# Reading a minibinder's interface with a nitrate reductase delta chain

The target is the respiratory nitrate reductase delta chain from Lactobacillales, and the starting design is a 66-residue minibinder.

Target: MIKIERVNQLRPGFVYFAHWLDYPDDELRQSTLVADFERDYPQTPQKAAFSAWLTQQQQKSLLTLQQEYANLFDLNKRFTLYLSYYRYQDSRERGQLLAKLKMLYEMFGVAIDGNELADYLPLMLEFLTYGNWQQDPRQQDIALVFQVIEDGTYHILQNQGEYAHEPYLHLVRLLRQELRSCVMTQQEVS

Starting binder: SRISSGLDFYEIRLIFIKIKDEMEKSDLSDEEKKEFKEKLFEVIREVRQDEKEIRKIFRSFFKKFR

A model of the two together, with the target as the first chain:
Amino acid sequence: MIKIERVNQLRPGFVYFAHWLDYPDDELRQSTLVADFERDYPQTPQKAAFSAWLTQQQQKSLLTLQQEYANLFDLNKRFTLYLSYYRYQDSRERGQLLAKLKMLYEMFGVAIDGNELADYLPLMLEFLTYGNWQQDPRQQDIALVFQVIEDGTYHILQNQGEYAHEPYLHLVRLLRQELRSCVMTQQEVS
Amino acid sequence: SRISSGLDFYEIRLIFIKIKDEMEKSDLSDEEKKEFKEKLFEVIREVRQDEKEIRKIFRSFFKKFR
């Protein structure tokens, strides 16, 4: 069960998190980006940590950011941002989930433009930004996106090992912690 | 719309990982392995940069329709 009102409150951040979790570009180092995020994103338990993360990353060259990203996500089989891989690997079940995600995106008025897979974390966060779910009586169906993100980020962090201090894994941890406020907890149920 | 034809980065990543694993198992010296990995990183950067240039044209992963 998703707290739709909470998702709506956090939604201004999802385009920022999608950008920060995608392959680094020059725009990640724009001097106004921290201030833009702080203006657009509400006060949350994780907001200051998000801002600090971006501030620290902006002290690095673009080449360094790209090397850190690729070393962690593009050359390391332990970590991927194709989130359904951890549970399903390359099974038929993953293919069914990818198809279900694509149908969900189309149900809310957007379609993947290009060859990217539906379970790529930055793409999933962009869907939460741009999909037309906010006024739709089926809006609870976006729970599938939160389920995939929760499961995938859980596995990323369980696999962290000697990589526990990597900045991009810290960002994943912050995102996971923040998104928990969008889902009913056992305490809120009871 | 202009679509990046035939390029699925998930599959390209699997190729890069396989290449890295084969290089690590080779009898190359540590210095040669380091140089190979740096070259592989340059190739990854070029592929990733091309993907991002195409996305800038379309402004996102998604197109909208009615």

The binder lays two helices across the target. On helix 1, Y10 meets target Y82 and Y85, while R13 hydrogen-bonds to the backbone of target F73, N76 and F79. On helix 2, F41 and I44 cover target A70, and R48 forms a salt bridge with target D74. F61, F62 and F65 run into a tail that rests along target residues 109–113.

All structures and binding changes here are computed predictions, and none is confirmed by measurement. Each round mutates the current lead, initially the starting design. Residues belong to the binder unless marked as the target's.

## The aromatic contacts and the tail

Problem, round 1: Would you expect F9→M/F16→L/K64→R to loosen the binder's hold?

Solution: No, the predicted hold is about the same, so the lead stays. M9 only grazes target D74, where F9 packed, and position 16 remains peripheral. R64 gains a hydrogen bond to the backbone of target Y130, without evident net benefit.

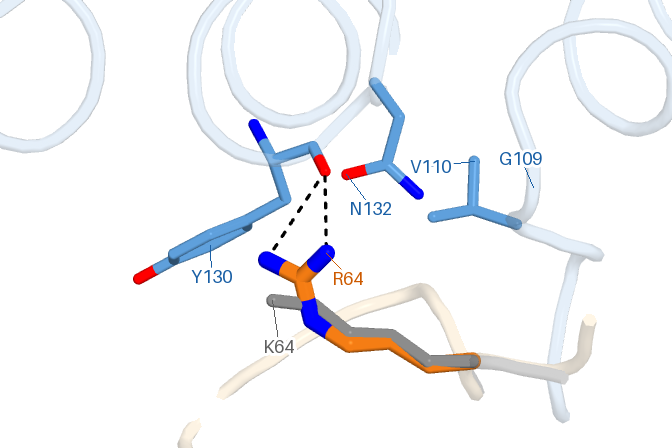
K64→R near target G109, V110, Y130 and N132, with the old side chain gray, the new one orange and target residues blue. Dashes in these pictures mark polar contacts in a single prediction; the text counts only contacts that most of the models share.

Problem, round 2: Should we worry that F41→M/K64→N/F65→D might wreck binding?

Solution: No, predicted binding hardly moves, and the lead stays. M41 retains target Q67 and A70 and adds N71 and L75. N64 makes no lasting contact, and D65 gives up F65's hold on target G109–A111. Either that hold matters little or gains elsewhere offset its loss.

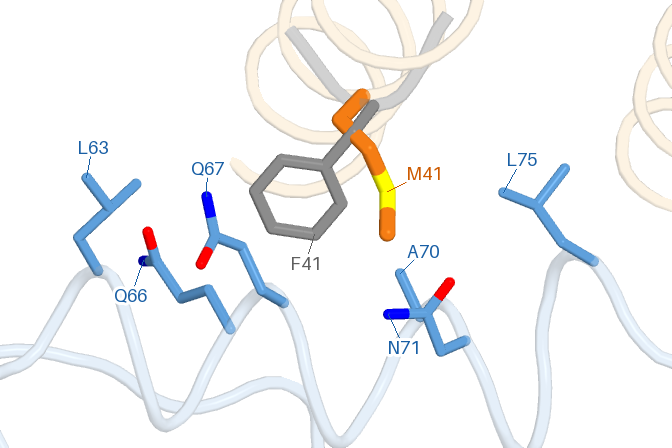
F41→M beside target Q67, A70, N71 and L75.

Problem, round 3: What happens to binding if we introduce K20→N/R48→Y/F62→L?

Solution: Predicted binding decreases, and the mutations are dropped. N20 still touches target L75. Y48 hydrogen-bonds to target D74 but cannot replace arginine's charge pairing. L62 leaves the hydrophobic patch around target V110, L123 and F127, and the binder shifts. Either loss could be responsible.

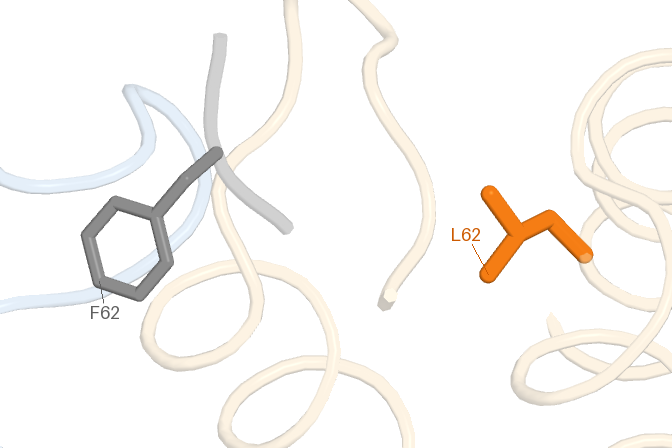
F62→L, with the old binder overlaid on the new pose and no target residue near enough to draw.

Problem, round 4: Is the F9→M/F61→H variant worse at binding than the current lead?

Solution: No, it is predicted to be better and becomes the lead. M9 moves from target D74 to Y82. H61 abandons F61's contacts around target Y120 and L123, and F62 loses packing too. As the binder resettles, R48 reaches target Y69 and F58 reaches target I112. The new placement may matter more than the contacts surrendered.

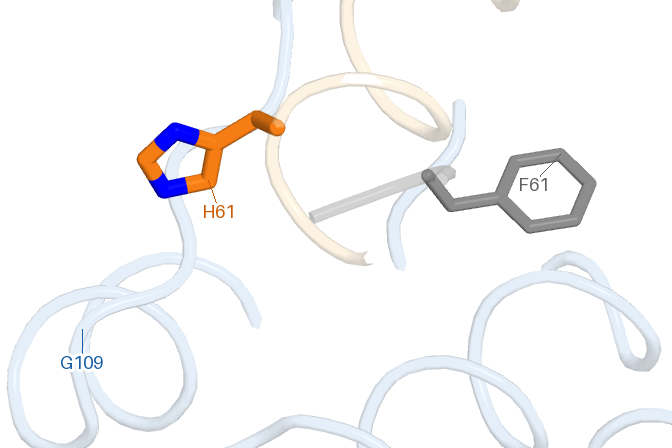
F61→H near target G109, with the old binder overlaid on the new pose.

## Around target L75 and Y82, and along the tail

Problem, round 5: How does M9→W/L40→F affect binding?

Solution: Negatively, in the prediction, so neither is kept. W9 still meets target Y82 and F40 still meets target L75, but I44 loses target D74 and R48 loses target Y69. The bulkier rings may prop the helices away without finding new partners.

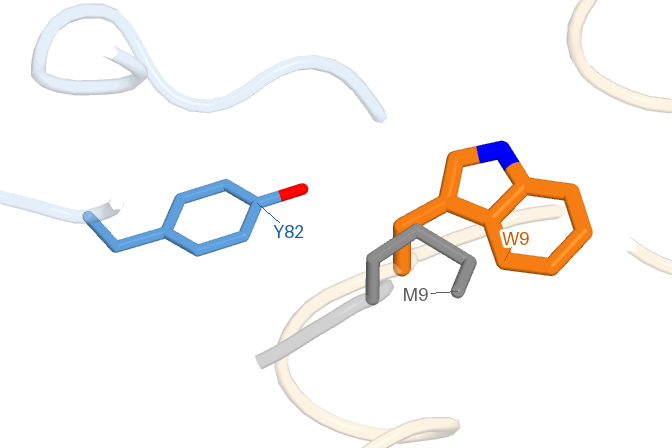
M9→W beside target Y82.

Problem, round 6: Does K56→E/F62→L make a better binder?

Solution: No, it is predicted to be no different, and the lead stands. Position 56 has no stable target contact with either charge. L62 trades target V110 and Y130 for A111. With F62's larger patch already lost in round 4, its ring appears dispensable.

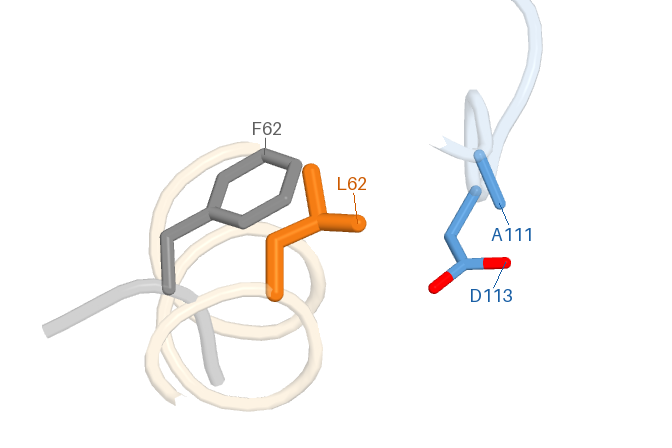
F62→L near target A111 and D113, with the old binder overlaid on the new pose.

Problem, round 7: Would you expect S4→T/Y10→P/I17→Y to loosen the hold?

Solution: Yes, the predicted hold loosens greatly, and the set is discarded. Position 4 stays clear of the target. P10 keeps target Y82 but loses Y85 and R94, while Y17 spreads across target D74–K77. The binder shifts, and R13 loses its hydrogen bonds to the backbone of target N76 and F79. Proline, which lacks an amide hydrogen, may distort helix 1, or the larger Y17 may displace it.

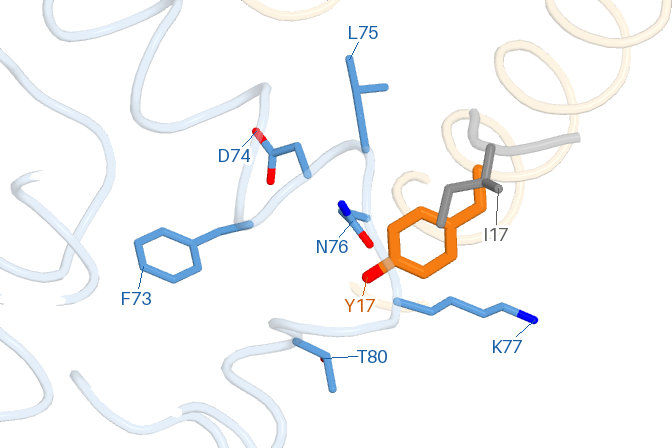
I17→Y beside target D74, L75, N76 and K77.

Problem, round 8: Is there reason to fear that F41→I/F65→I will damage binding?

Solution: No, predicted binding is left much as it was, and so is the lead. I41 keeps target Q67 and L75 but loses A70 and N71. In a shifted pose, I65 reaches target G109 and V110, where F65 had become nearly detached. The changes may cancel.

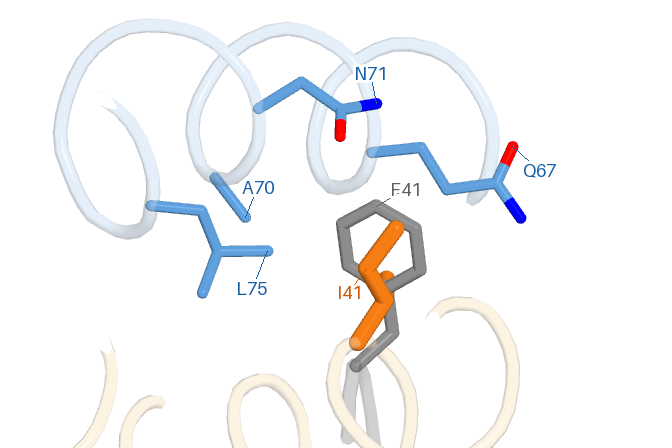
F41→I near target Q67, A70, N71 and L75.

Problem, round 9: Suppose we introduce S5→A/F62→L. What does binding do?

Solution: It is predicted to stay put, so the lead is unchanged. A5 loses only a glancing contact with target D113. L62 covers target V110 and Y130 as phenylalanine did, again suggesting that no ring is needed here.

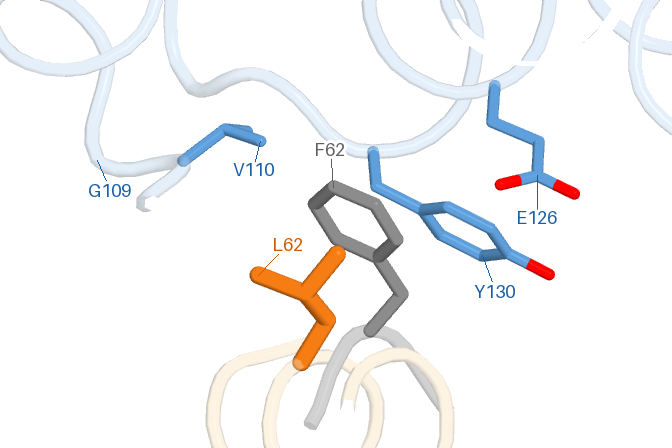
F62→L near target G109, V110, E126 and Y130.

Problem, round 10: Does the I17→M/K20→I variant bind worse than the current lead?

Solution: Yes, it is predicted to be worse and is set aside. M17 keeps target L75 and K77 and adds N76, while I20 touches target L75 as lysine did. The binder shifts and F58 loses target I112, but the local contacts offer no clear explanation.

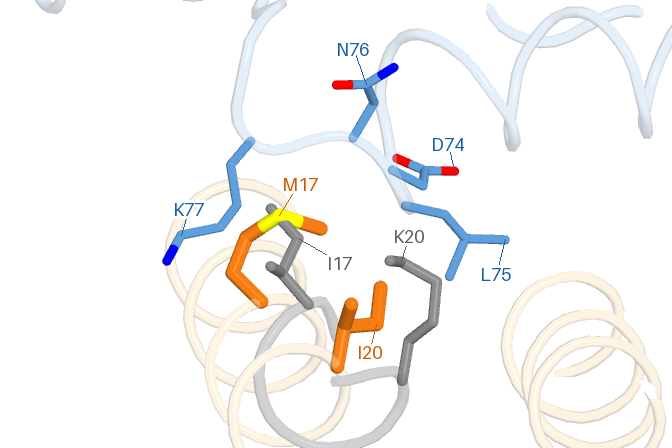
I17→M/K20→I beside target D74, L75, N76 and K77.

## Helix 2 and the acidic patches

Problem, round 11: What is the effect of R45→K/E51→F/F65→N?

Solution: Positive, by prediction, making this the new lead. K45 adds target Y23 to its contact with Q66. F51 meets target N115, where glutamate had no stable partner, and N65 gives up very little. R55 gains a salt bridge to target E116. Removing a negative charge near that acidic residue plausibly helps, though no mutation is tested alone.

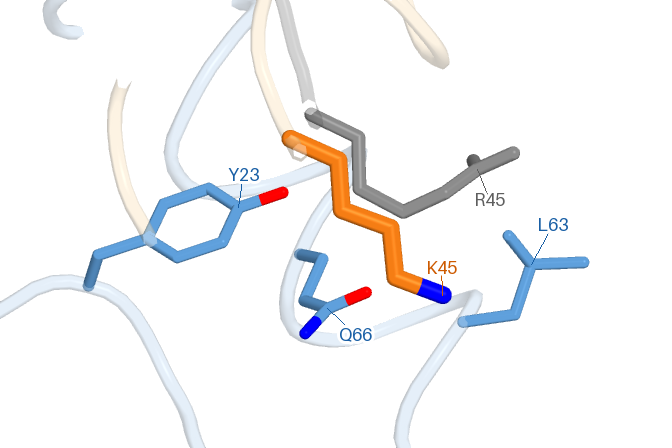
R45→K near target Y23, L63 and Q66.

Problem, round 12: Does M9→Y/K45→Y/F51→D improve the binder?

Solution: No, it is predicted to be worse, and the lead holds. Y9 adds a hydrogen bond to target D74, while Y45 loses target Y23. D51 puts a negative charge beside target E116, and R55's bridge to that residue disappears. Repulsion is a likely contributor.

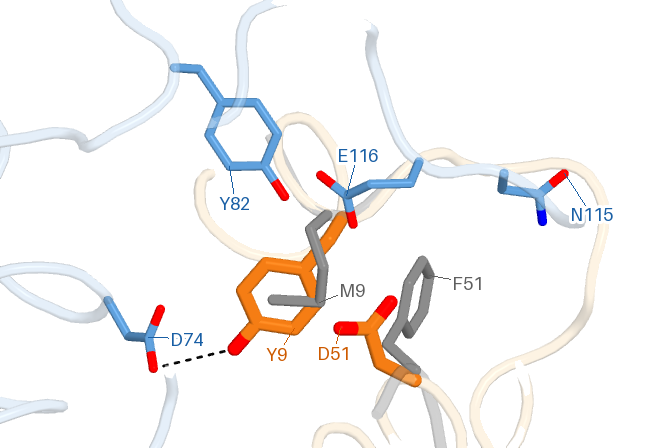
M9→Y/F51→D near target D74, Y82, N115 and E116.

Problem, round 13: Would you expect D8→A/R48→Y/F58→L to weaken the grip?

Solution: Yes, the predicted grip weakens, so none is kept. A8 loses target L117 and L58 loses target I112. Y48 swaps the salt bridge with target D74 for a hydrogen bond and loses target Y69 and Y120. Both sets containing R48→Y fare worse, suggesting that arginine suits this acidic, aromatic site.

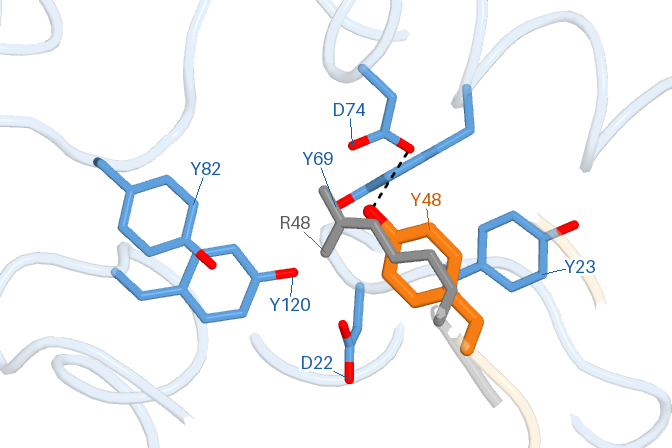
R48→Y among target Y23, Y69, D74 and Y120.

## Helix 2's packing face and the tail's tip

Problem, round 14: Should we worry about F41→Y/R66→N?

Solution: No, binding is predicted to be about the same, and the lead stays. Y41 preserves the ring's packing and hydrogen-bonds to target N71, but K37 loses its own bond to that residue. N66 gives up both a hydrogen bond to target Y130's backbone and a like-charge encounter with target R11. Both look like even trades.

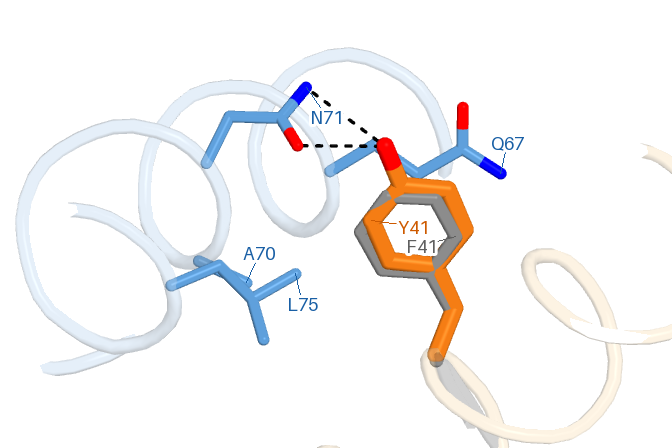
F41→Y beside target Q67, A70, N71 and L75.

Problem, round 15: What happens to binding with K45→M/R66→Y?

Solution: Predicted binding falls sharply, and the pair is dropped. M45 leaves target Y23 and Q66 for L63. Y66 rests against target Y130 instead of bonding to its backbone. Farther away, M9 loses target Y82 and K37 loses target N71. Since round 14 tolerates losing R66, suspicion falls on M45 or the added ring, though the contacts do not explain so large a drop.

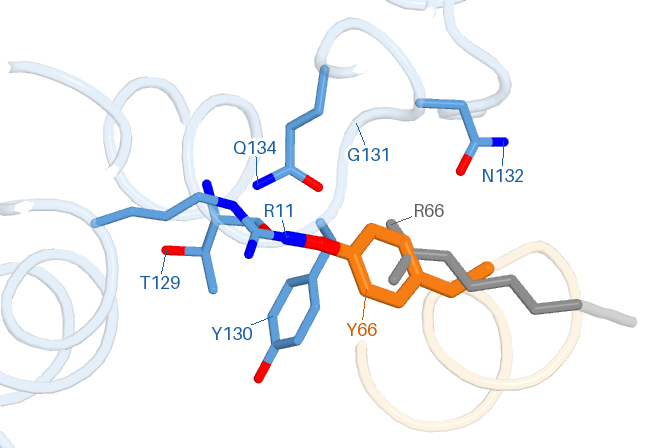
R66→Y near target R11, Y130 and N132.

Problem, round 16: Is L40→I/F51→A worse at binding than the current lead?

Solution: No, it is predicted to be better and takes over as lead. I40 keeps target L75. A51 gives up target N115, which now hydrogen-bonds with the backbones of L7 and M9. Removing the ring may make room for helix 1's start, suggesting that position 51 benefits more from losing its acid than from gaining bulk.

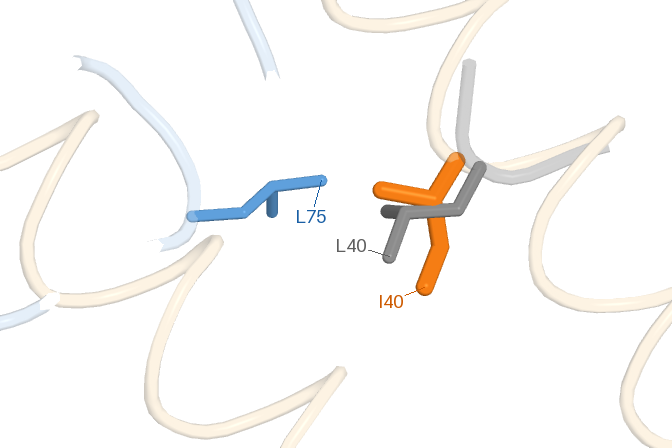
L40→I beside target L75.

Problem, round 17: How does F62→G/R66→N affect binding?

Solution: Neutrally, in the prediction, so the lead remains. G62 loses the ring's contact with target G109, and N66 loses the hydrogen bond to target N132. The tail seems to contribute little in this pose.

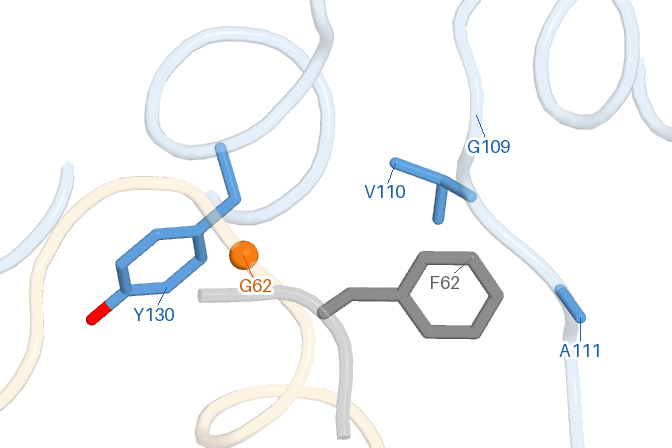
F62→G near target G109, V110, A111 and Y130.

## What this target wants

The best design comes from round 16 and carries F9→M/L40→I/R45→K/E51→A/F61→H/F65→N. It is predicted to bind far better than the start, with a confidently modelled interface.

Final binder: SRISSGLDMYEIRLIFIKIKDEMEKSDLSDEEKKEFKEKIFEVIKEVRQDAKEIRKIFRSHFKKNR

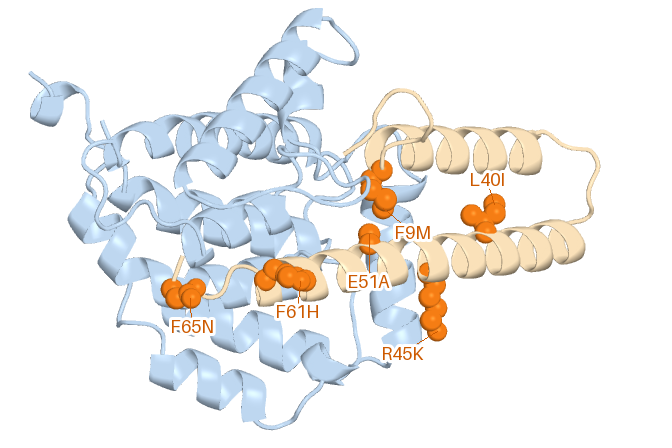
The final complex, with the target pale blue, the binder pale orange and side chains that differ from the start as orange spheres.

The predictions favor an interface carried by the two helices. On helix 1, flexible M9 and aromatic Y10 meet target Y82, while R13 donates hydrogen bonds to the backbone of target F73, N76 and F79. I17, I40, F41 and I44 supply a hydrophobic surround for target L75, with some freedom at position 41.

On helix 2, they favor positive side chains facing the target's acids: R48 for D74 and E116, K52 for D22 and D25, R55 for D22, E116 and E126, and R59 for E126. Lysine at 45 meets target Y23, F58 covers target V110 and A111, and position 51 does best small and uncharged. The tail tolerates several smaller replacements.

The changes to avoid, each seen only alongside other mutations, are an acid at 51, tyrosine at 48, proline at 10, larger rings at 9 or 40, tyrosine or methionine at 17 or 45, and tyrosine at 66.